User: The target is a twin-arginine translocation signal domain-containing protein from Halorussus.

Target sequence: MSQKDSDVSRRTVLKKGAGAAAVAAGGLAATSGSASAVDYRYLRVQGKGSYHIQLYADDVEVTEYGVELQPVKSYDTTEGTLWDLEGKVDGEINSTPNDYAQFKVYGFDEFGPRTWDDGVEVFYAGDQVSE

Starting nanobody, numbered sequentially along the chain: EVQLQASGGGFVQPGGSLRLSCAASGATLSDYVNGWFRQAPGKEREFVSAIWVSGRTFHYYADSVKGRFTISRDNSKNTVYLQMNSLRAEDTATYYCAWGKFVFDEEYYDYWGQGTQVTVSS

Structure prediction before any mutation:
Amino acid sequence: MSQKDSDVSRRTVLKKGAGAAAVAAGGLAATSGSASAVDYRYLRVQGKGSYHIQLYADDVEVTEYGVELQPVKSYDTTEGTLWDLEGKVDGEINSTPNDYAQFKVYGFDEFGPRTWDDGVEVFYAGDQVSE
Amino acid sequence: EVQLQASGGGFVQPGGSLRLSCAASGATLSDYVNGWFRQAPGKEREFVSAIWVSGRTFHYYADSVKGRFTISRDNSKNTVYLQMNSLRAEDTATYYCAWGKFVFDEEYYDYWGQGTQVTVSS
């Protein structure tokens, strides 16, 4: 199989520093009305194994890489921007600062296709995500 | 064993239409992302369209075909369709259906049909 791209609108992203508007409003995003703050929630991948997660969101920023992380990709679609996150985690190896992966997800809409090895757990905003 | 059979290609004039079909055996289409790719002579194979259903239906199209092509599926026939309208010379290619776990990149697709030729020429 080729890793060559076609006409598809795809980007290697990007981490734009959108300011984190972490408000102390008990889990509600009470952000300013001046449109300068952007709400996010954490996607966390932990345990041991490989994962592949597609999800719809305005932006995704890597905060913890895990053992391995493929280049983060995104695709413009009629359903919104689809993000593609693929990597490995290993909670039994402490050879890097992070044995888990973590992402700030801005403007989350919905999960797309996703799968991971049996030893992996995925959480979004503290809630466990199923395959 | 999963087998995909693409059909419906042919010769058509610019501005014309064709409908491709991808019938499957050995697997149920609803368990997969169902995609179409194409390859013109001397060019790299490229993504055309995909459909994925999880609660609701998600449709995906390459920019070059948005508004002209429509992907759909018929669960009772275990078949995925690509309706191609307003065809252009640059749509000339062998069209392949493929089923896999994720959208877009061809390495995400585990099963491939043999392809059906579409030729757009005056």

All structures and binding effects here are predictions, not measurements.

How would F to S at position 58, in CDR2, change the binder's engagement with the target?

Expert: It weakens predicted engagement. The binder's F58 rests against target Y56 and E79, whereas serine only hydrogen-bonds to Y56. That bond probably cannot replace the ring's broad surface, so the starting design remains the baseline.

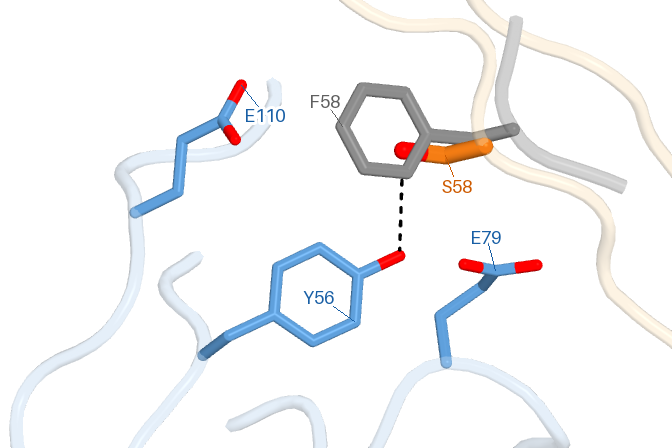
F to S at position 58 near target Y56, E79 and E110, with the old side chain gray, the new one orange and target residues blue. Each close-up shows one of several predicted models, with close polar atoms joined by dashes; the text follows the consensus of the predictions, so the two can differ.

User: Characterise the effect of S to G at position 54 in CDR2, together with Y to S at position 108 in CDR3.

Expert: Favourable: predicted binding improves, and this variant becomes the baseline. The binder's S54 only grazed target E110, while its Y108 lay against target H52 and D84 and hydrogen-bonded to K73 and D84. Neither replacement makes a lasting contact. The binder repositions: its D105 releases target K73 and Y75, and its H59 gains hydrogen bonds to target E79. The new placement may explain the gain, but neither substitution can be credited alone.

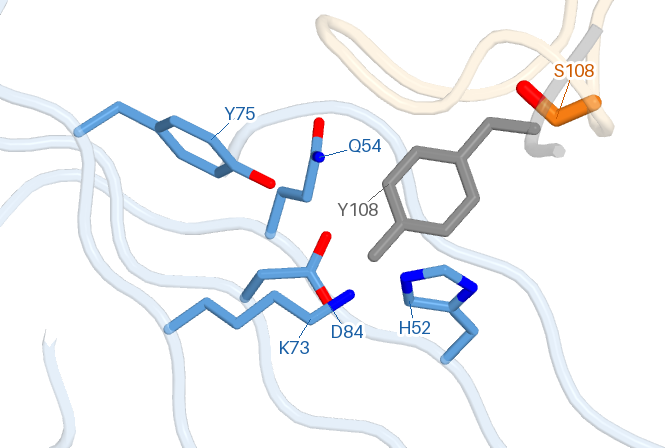
Y to S at position 108, with target H52, Q54, K73, Y75 and D84.

User: Is D to H at position 105, in CDR3, a gain or a loss?

Expert: Seemingly a gain in predicted binding, and it is carried forward. The aspartate only brushed target H52. With another shift in pose, histidine settles against target H52 and D84 and hydrogen-bonds to D84. A ring that donates hydrogen bonds plausibly suits this acidic neighbour better than a negative charge does.

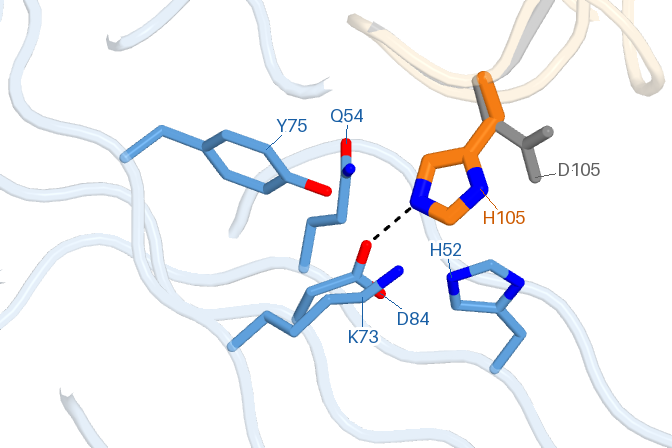
D to H at position 105, with the old binder laid onto the new pose, near target H52, Q54, K73, Y75 and D84.

User: How would T to N at position 57, in CDR2, change engagement?

Expert: It weakens modelled engagement, so the baseline stands. Either residue just skims target E79. The binder's R56 even gains a salt bridge to target E110, and its Y60 reaches target L82, so the contacts don't explain the loss.

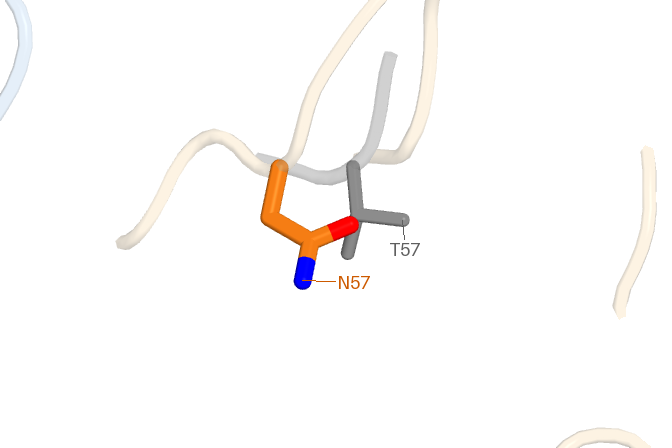
T to N at position 57, with no target residue close enough to draw.

User: What is the effect of G to R at position 55 in CDR2, combined with F to D at position 102 in CDR3?

Expert: Very unfavourable: predicted binding suffers badly, and the pair is dropped. The binder's G55 lightly touched target E110, and its F102 lay across target H52, Q54, P113, R114 and T115. The variant has no reliable placement from which to read new contacts. Burying a charge at 102 could be costly, but so could crowding 55.

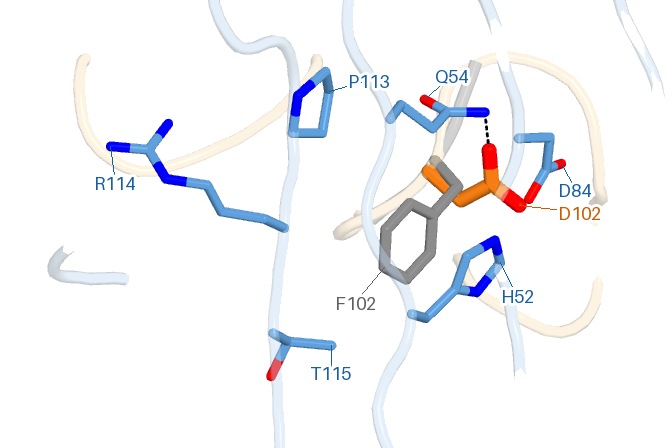
F to D at position 102, with target H52, Q54, D84, P113, R114 and T115.

User: Would F to H at position 102 be a gain or a loss?

Expert: A predicted gain, giving a new baseline. Histidine gives up target P113 and R114 but stays against H52, Q54 and T115, adding hydrogen bonds to T115 and the H52 backbone. A polar ring seems to match this polar patch. As the pose adjusts, binder R56 pairs with target E110, binder K101 meets target T115, and binder V103 reaches target L82. Binder F104 leaves target T77 and L82.

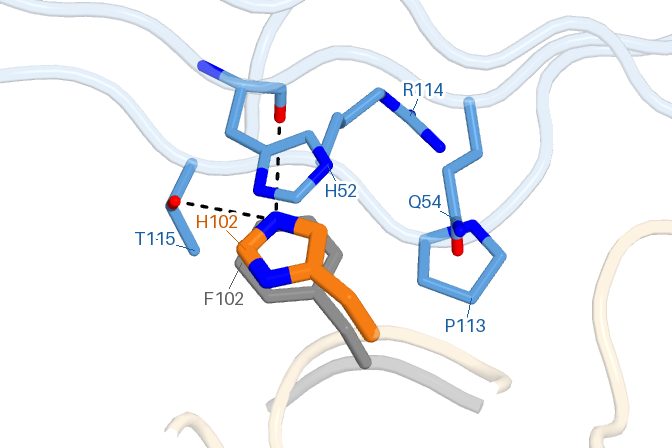
F to H at position 102, with target H52, Q54, P113, R114 and T115.

User: How does K to F at position 101, in CDR3, alter engagement?

Expert: Predicted engagement weakens, and lysine stays. Both side chains lean on target T115, so the contacts offer no explanation. Lysine's positive charge may help on this generally acidic target.

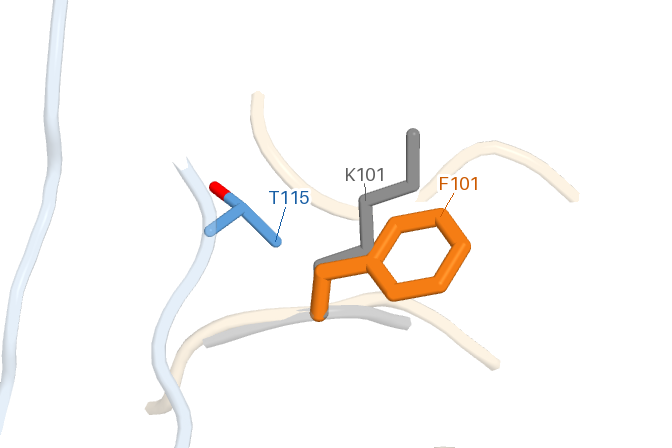
K to F at position 101, beside target T115.

User: Characterise G to T at position 55.

Expert: Neutral: predicted binding is about the same, and the baseline keeps glycine. The binder's G55 now hydrogen-bonds to target E110 through its backbone. Threonine preserves that bond and adds packing and a side-chain hydrogen bond to E110, apparently with no net benefit.

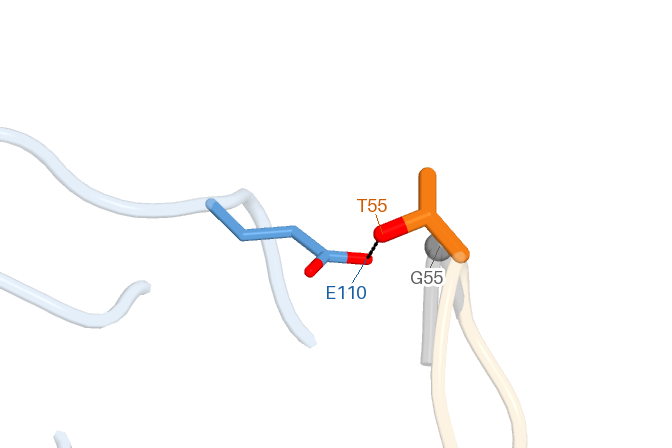
G to T at position 55, beside target E110.

User: Is V to I at position 103, in CDR3, a gain or a loss?

Expert: A large predicted loss, so valine stays. Both residues make a backbone hydrogen bond to target Q54 and nestle against L82 and P113. The pose shifts, however, and binder F104 regains target L82. The contacts show no clear cause, though the extra methyl group may overfill a snug site.

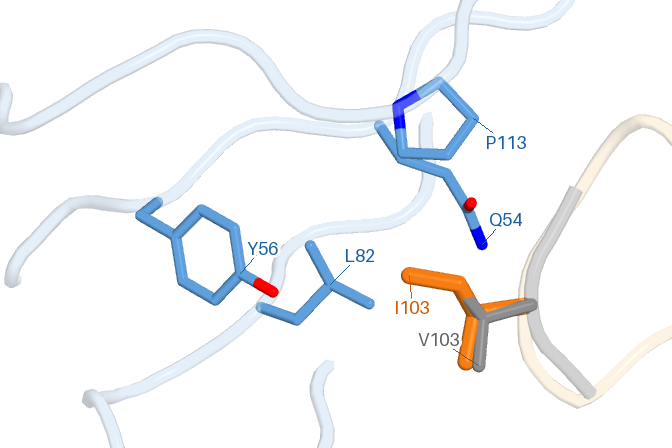
V to I at position 103, with target Q54, Y56, L82 and P113.

User: How would K to N at position 101 change engagement?

Expert: It weakens computed engagement, leaving the baseline in place. Asparagine touches target T115 just as lysine does. Since an aromatic and a neutral polar replacement both fall short, lysine's charge or long, flexible chain may matter.

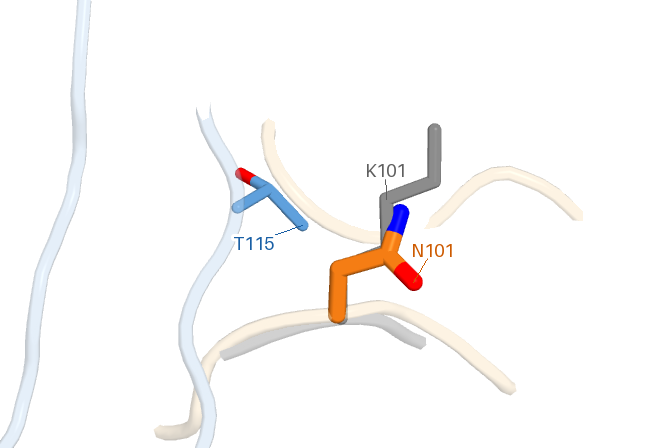
K to N at position 101, beside target T115.

User: What effect does H to R at position 105 have?

Expert: An unfavourable one for predicted binding, so histidine is retained. It packs against target H52 and D84 and hydrogen-bonds to D84. Arginine instead hydrogen-bonds to H52 and forms salt bridges with D84 and E86, but approaches the target's positive K73. Repulsion and lost ring packing may outweigh those bridges.

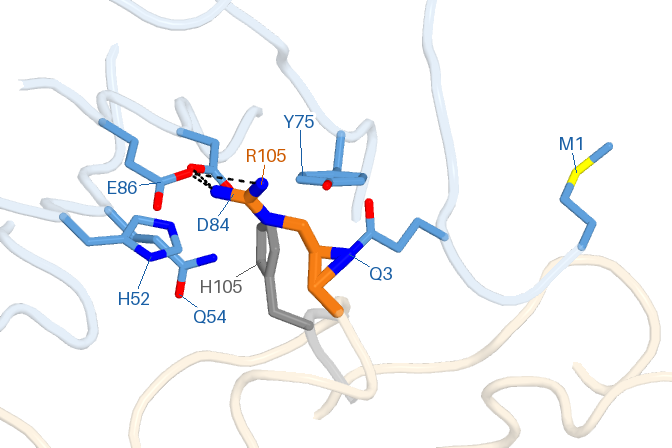
H to R at position 105, with target H52, Q54, Y75, D84 and E86 among the residues drawn.

User: Does V to A at position 33, in CDR1, come out as a gain or a loss?

Expert: A large loss in modelled binding, and the baseline holds. The binder's V33 presses on target P113, which alanine no longer steadily reaches. Binder V103 also loses target L82, although binder Y60 and F104 pick it up. Valine probably fills a hydrophobic space that supports the surrounding fit.

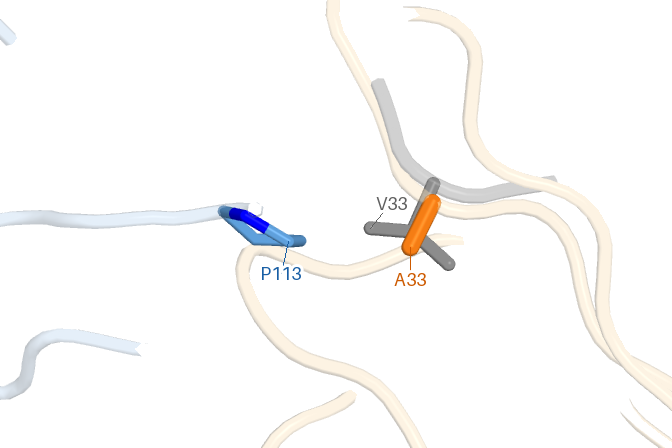
V to A at position 33, beside target P113.

User: How would T to P at position 57, together with V to I at position 103, change engagement?

Expert: They weaken predicted engagement, and neither is kept. Proline, like threonine, only grazes target E79. Isoleucine keeps valine's contacts with target Q54, L82 and P113, and binder F104 again gains L82. The loss is smaller than with isoleucine alone, so proline may soften it, but the contacts don't show how.

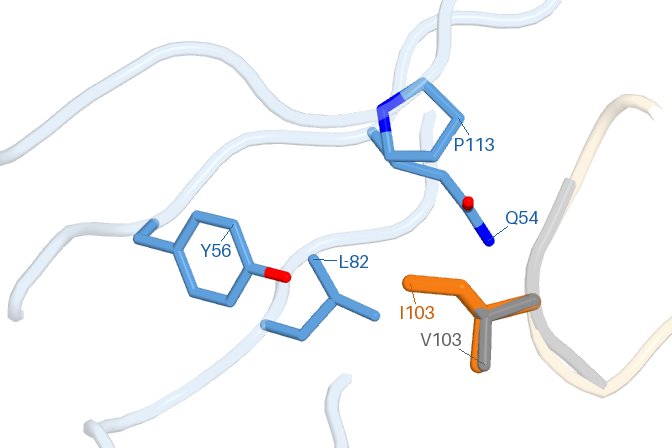
V to I at position 103 in the paired variant, with target Q54, Y56, L82 and P113.

User: Characterise E to Y at position 106, in CDR3.

Expert: Unfavourable: predicted binding suffers, so glutamate stays. Neither residue has a persistent contact with the target. Any cause is presumably indirect, perhaps involving the loop's shape.

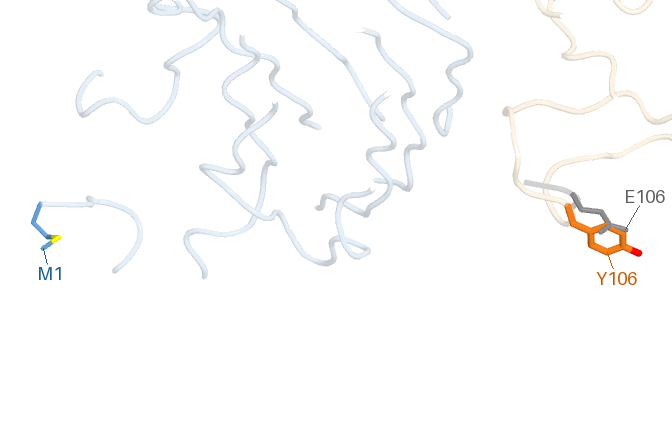
E to Y at position 106, near target M1.

User: Is F to S at position 104, in CDR3, a gain or a loss?

Expert: Seemingly a loss in predicted binding, and the baseline is unchanged. The binder's F104 lies against target Y75, while serine merely brushes H52, Q54, Y75 and D84. Binder H59 gains a backbone bond to target T78, but binder Y60 loses its packing on target Y56, and binder H105 loses its H52 packing and D84 hydrogen bond. The ring probably helps seat neighbouring residues too.

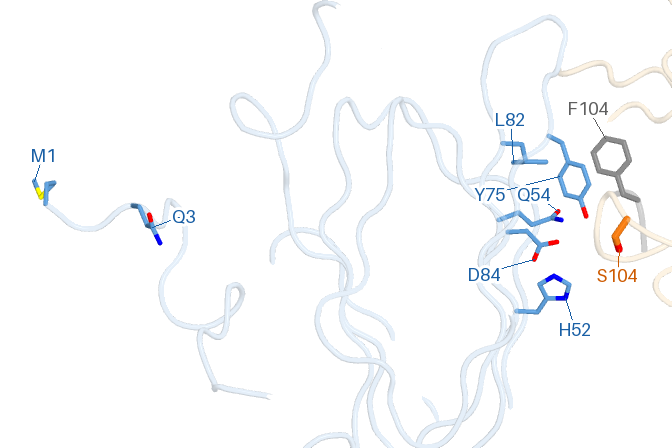
F to S at position 104, with target H52, Q54, Y75, L82 and D84 among the residues drawn.

User: Which design is best overall, and what does this target want?

Expert: The best carries S to G at position 54, F to H at 102, D to H at 105 and Y to S at 108. Its predicted binding is far better than the starting design's, and its interface is confidently modelled.

Its sequence is: EVQLQASGGGFVQPGGSLRLSCAASGATLSDYVNGWFRQAPGKEREFVSAIWVGGRTFHYYADSVKGRFTISRDNSKNTVYLQMNSLRAEDTATYYCAWGKHVFHEESYDYWGQGTQVTVSS

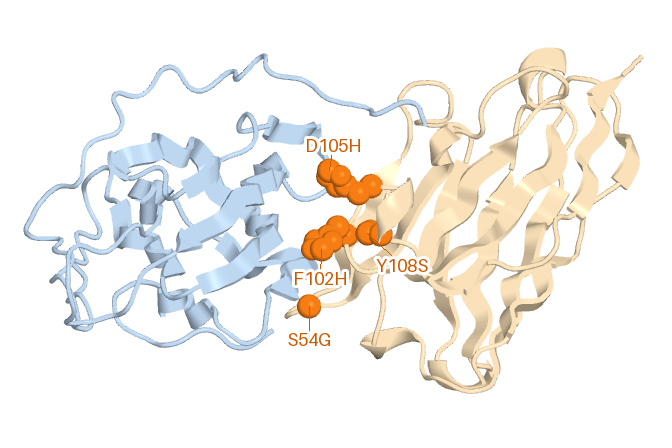
The whole final complex, with the target pale blue, the binder pale orange and side chains that differ from the start as orange spheres.

The predictions favour a binder that covers the target's strands with closely fitting rings and small hydrophobic groups. In CDR3, they favour histidine at 102 for target H52, Q54 and T115, and at 105 for target H52 and D84. Between these, they prefer valine at 103 against target L82 and P113, and phenylalanine at 104 against target Y75. They also prefer lysine at 101, valine at 33 on target P113, and phenylalanine at 58 over target Y56 and E79.

Other modelled contacts come from positions never varied. Binder W52 covers target F111 to P113, binder R56 pairs with target D109 and E110, binder H59 bonds to target E79, and binder Y60 meets target Y56 and T77.

The predictions disfavour shrinking binder positions 33, 58 or 104, enlarging 103, or placing arginine at 105 near target K73. They also disfavour asparagine at 57, tyrosine at 106, and arginine at 55 combined with aspartate at 102. Extra hydrogen bonds or salt bridges alone do not ensure better predicted binding.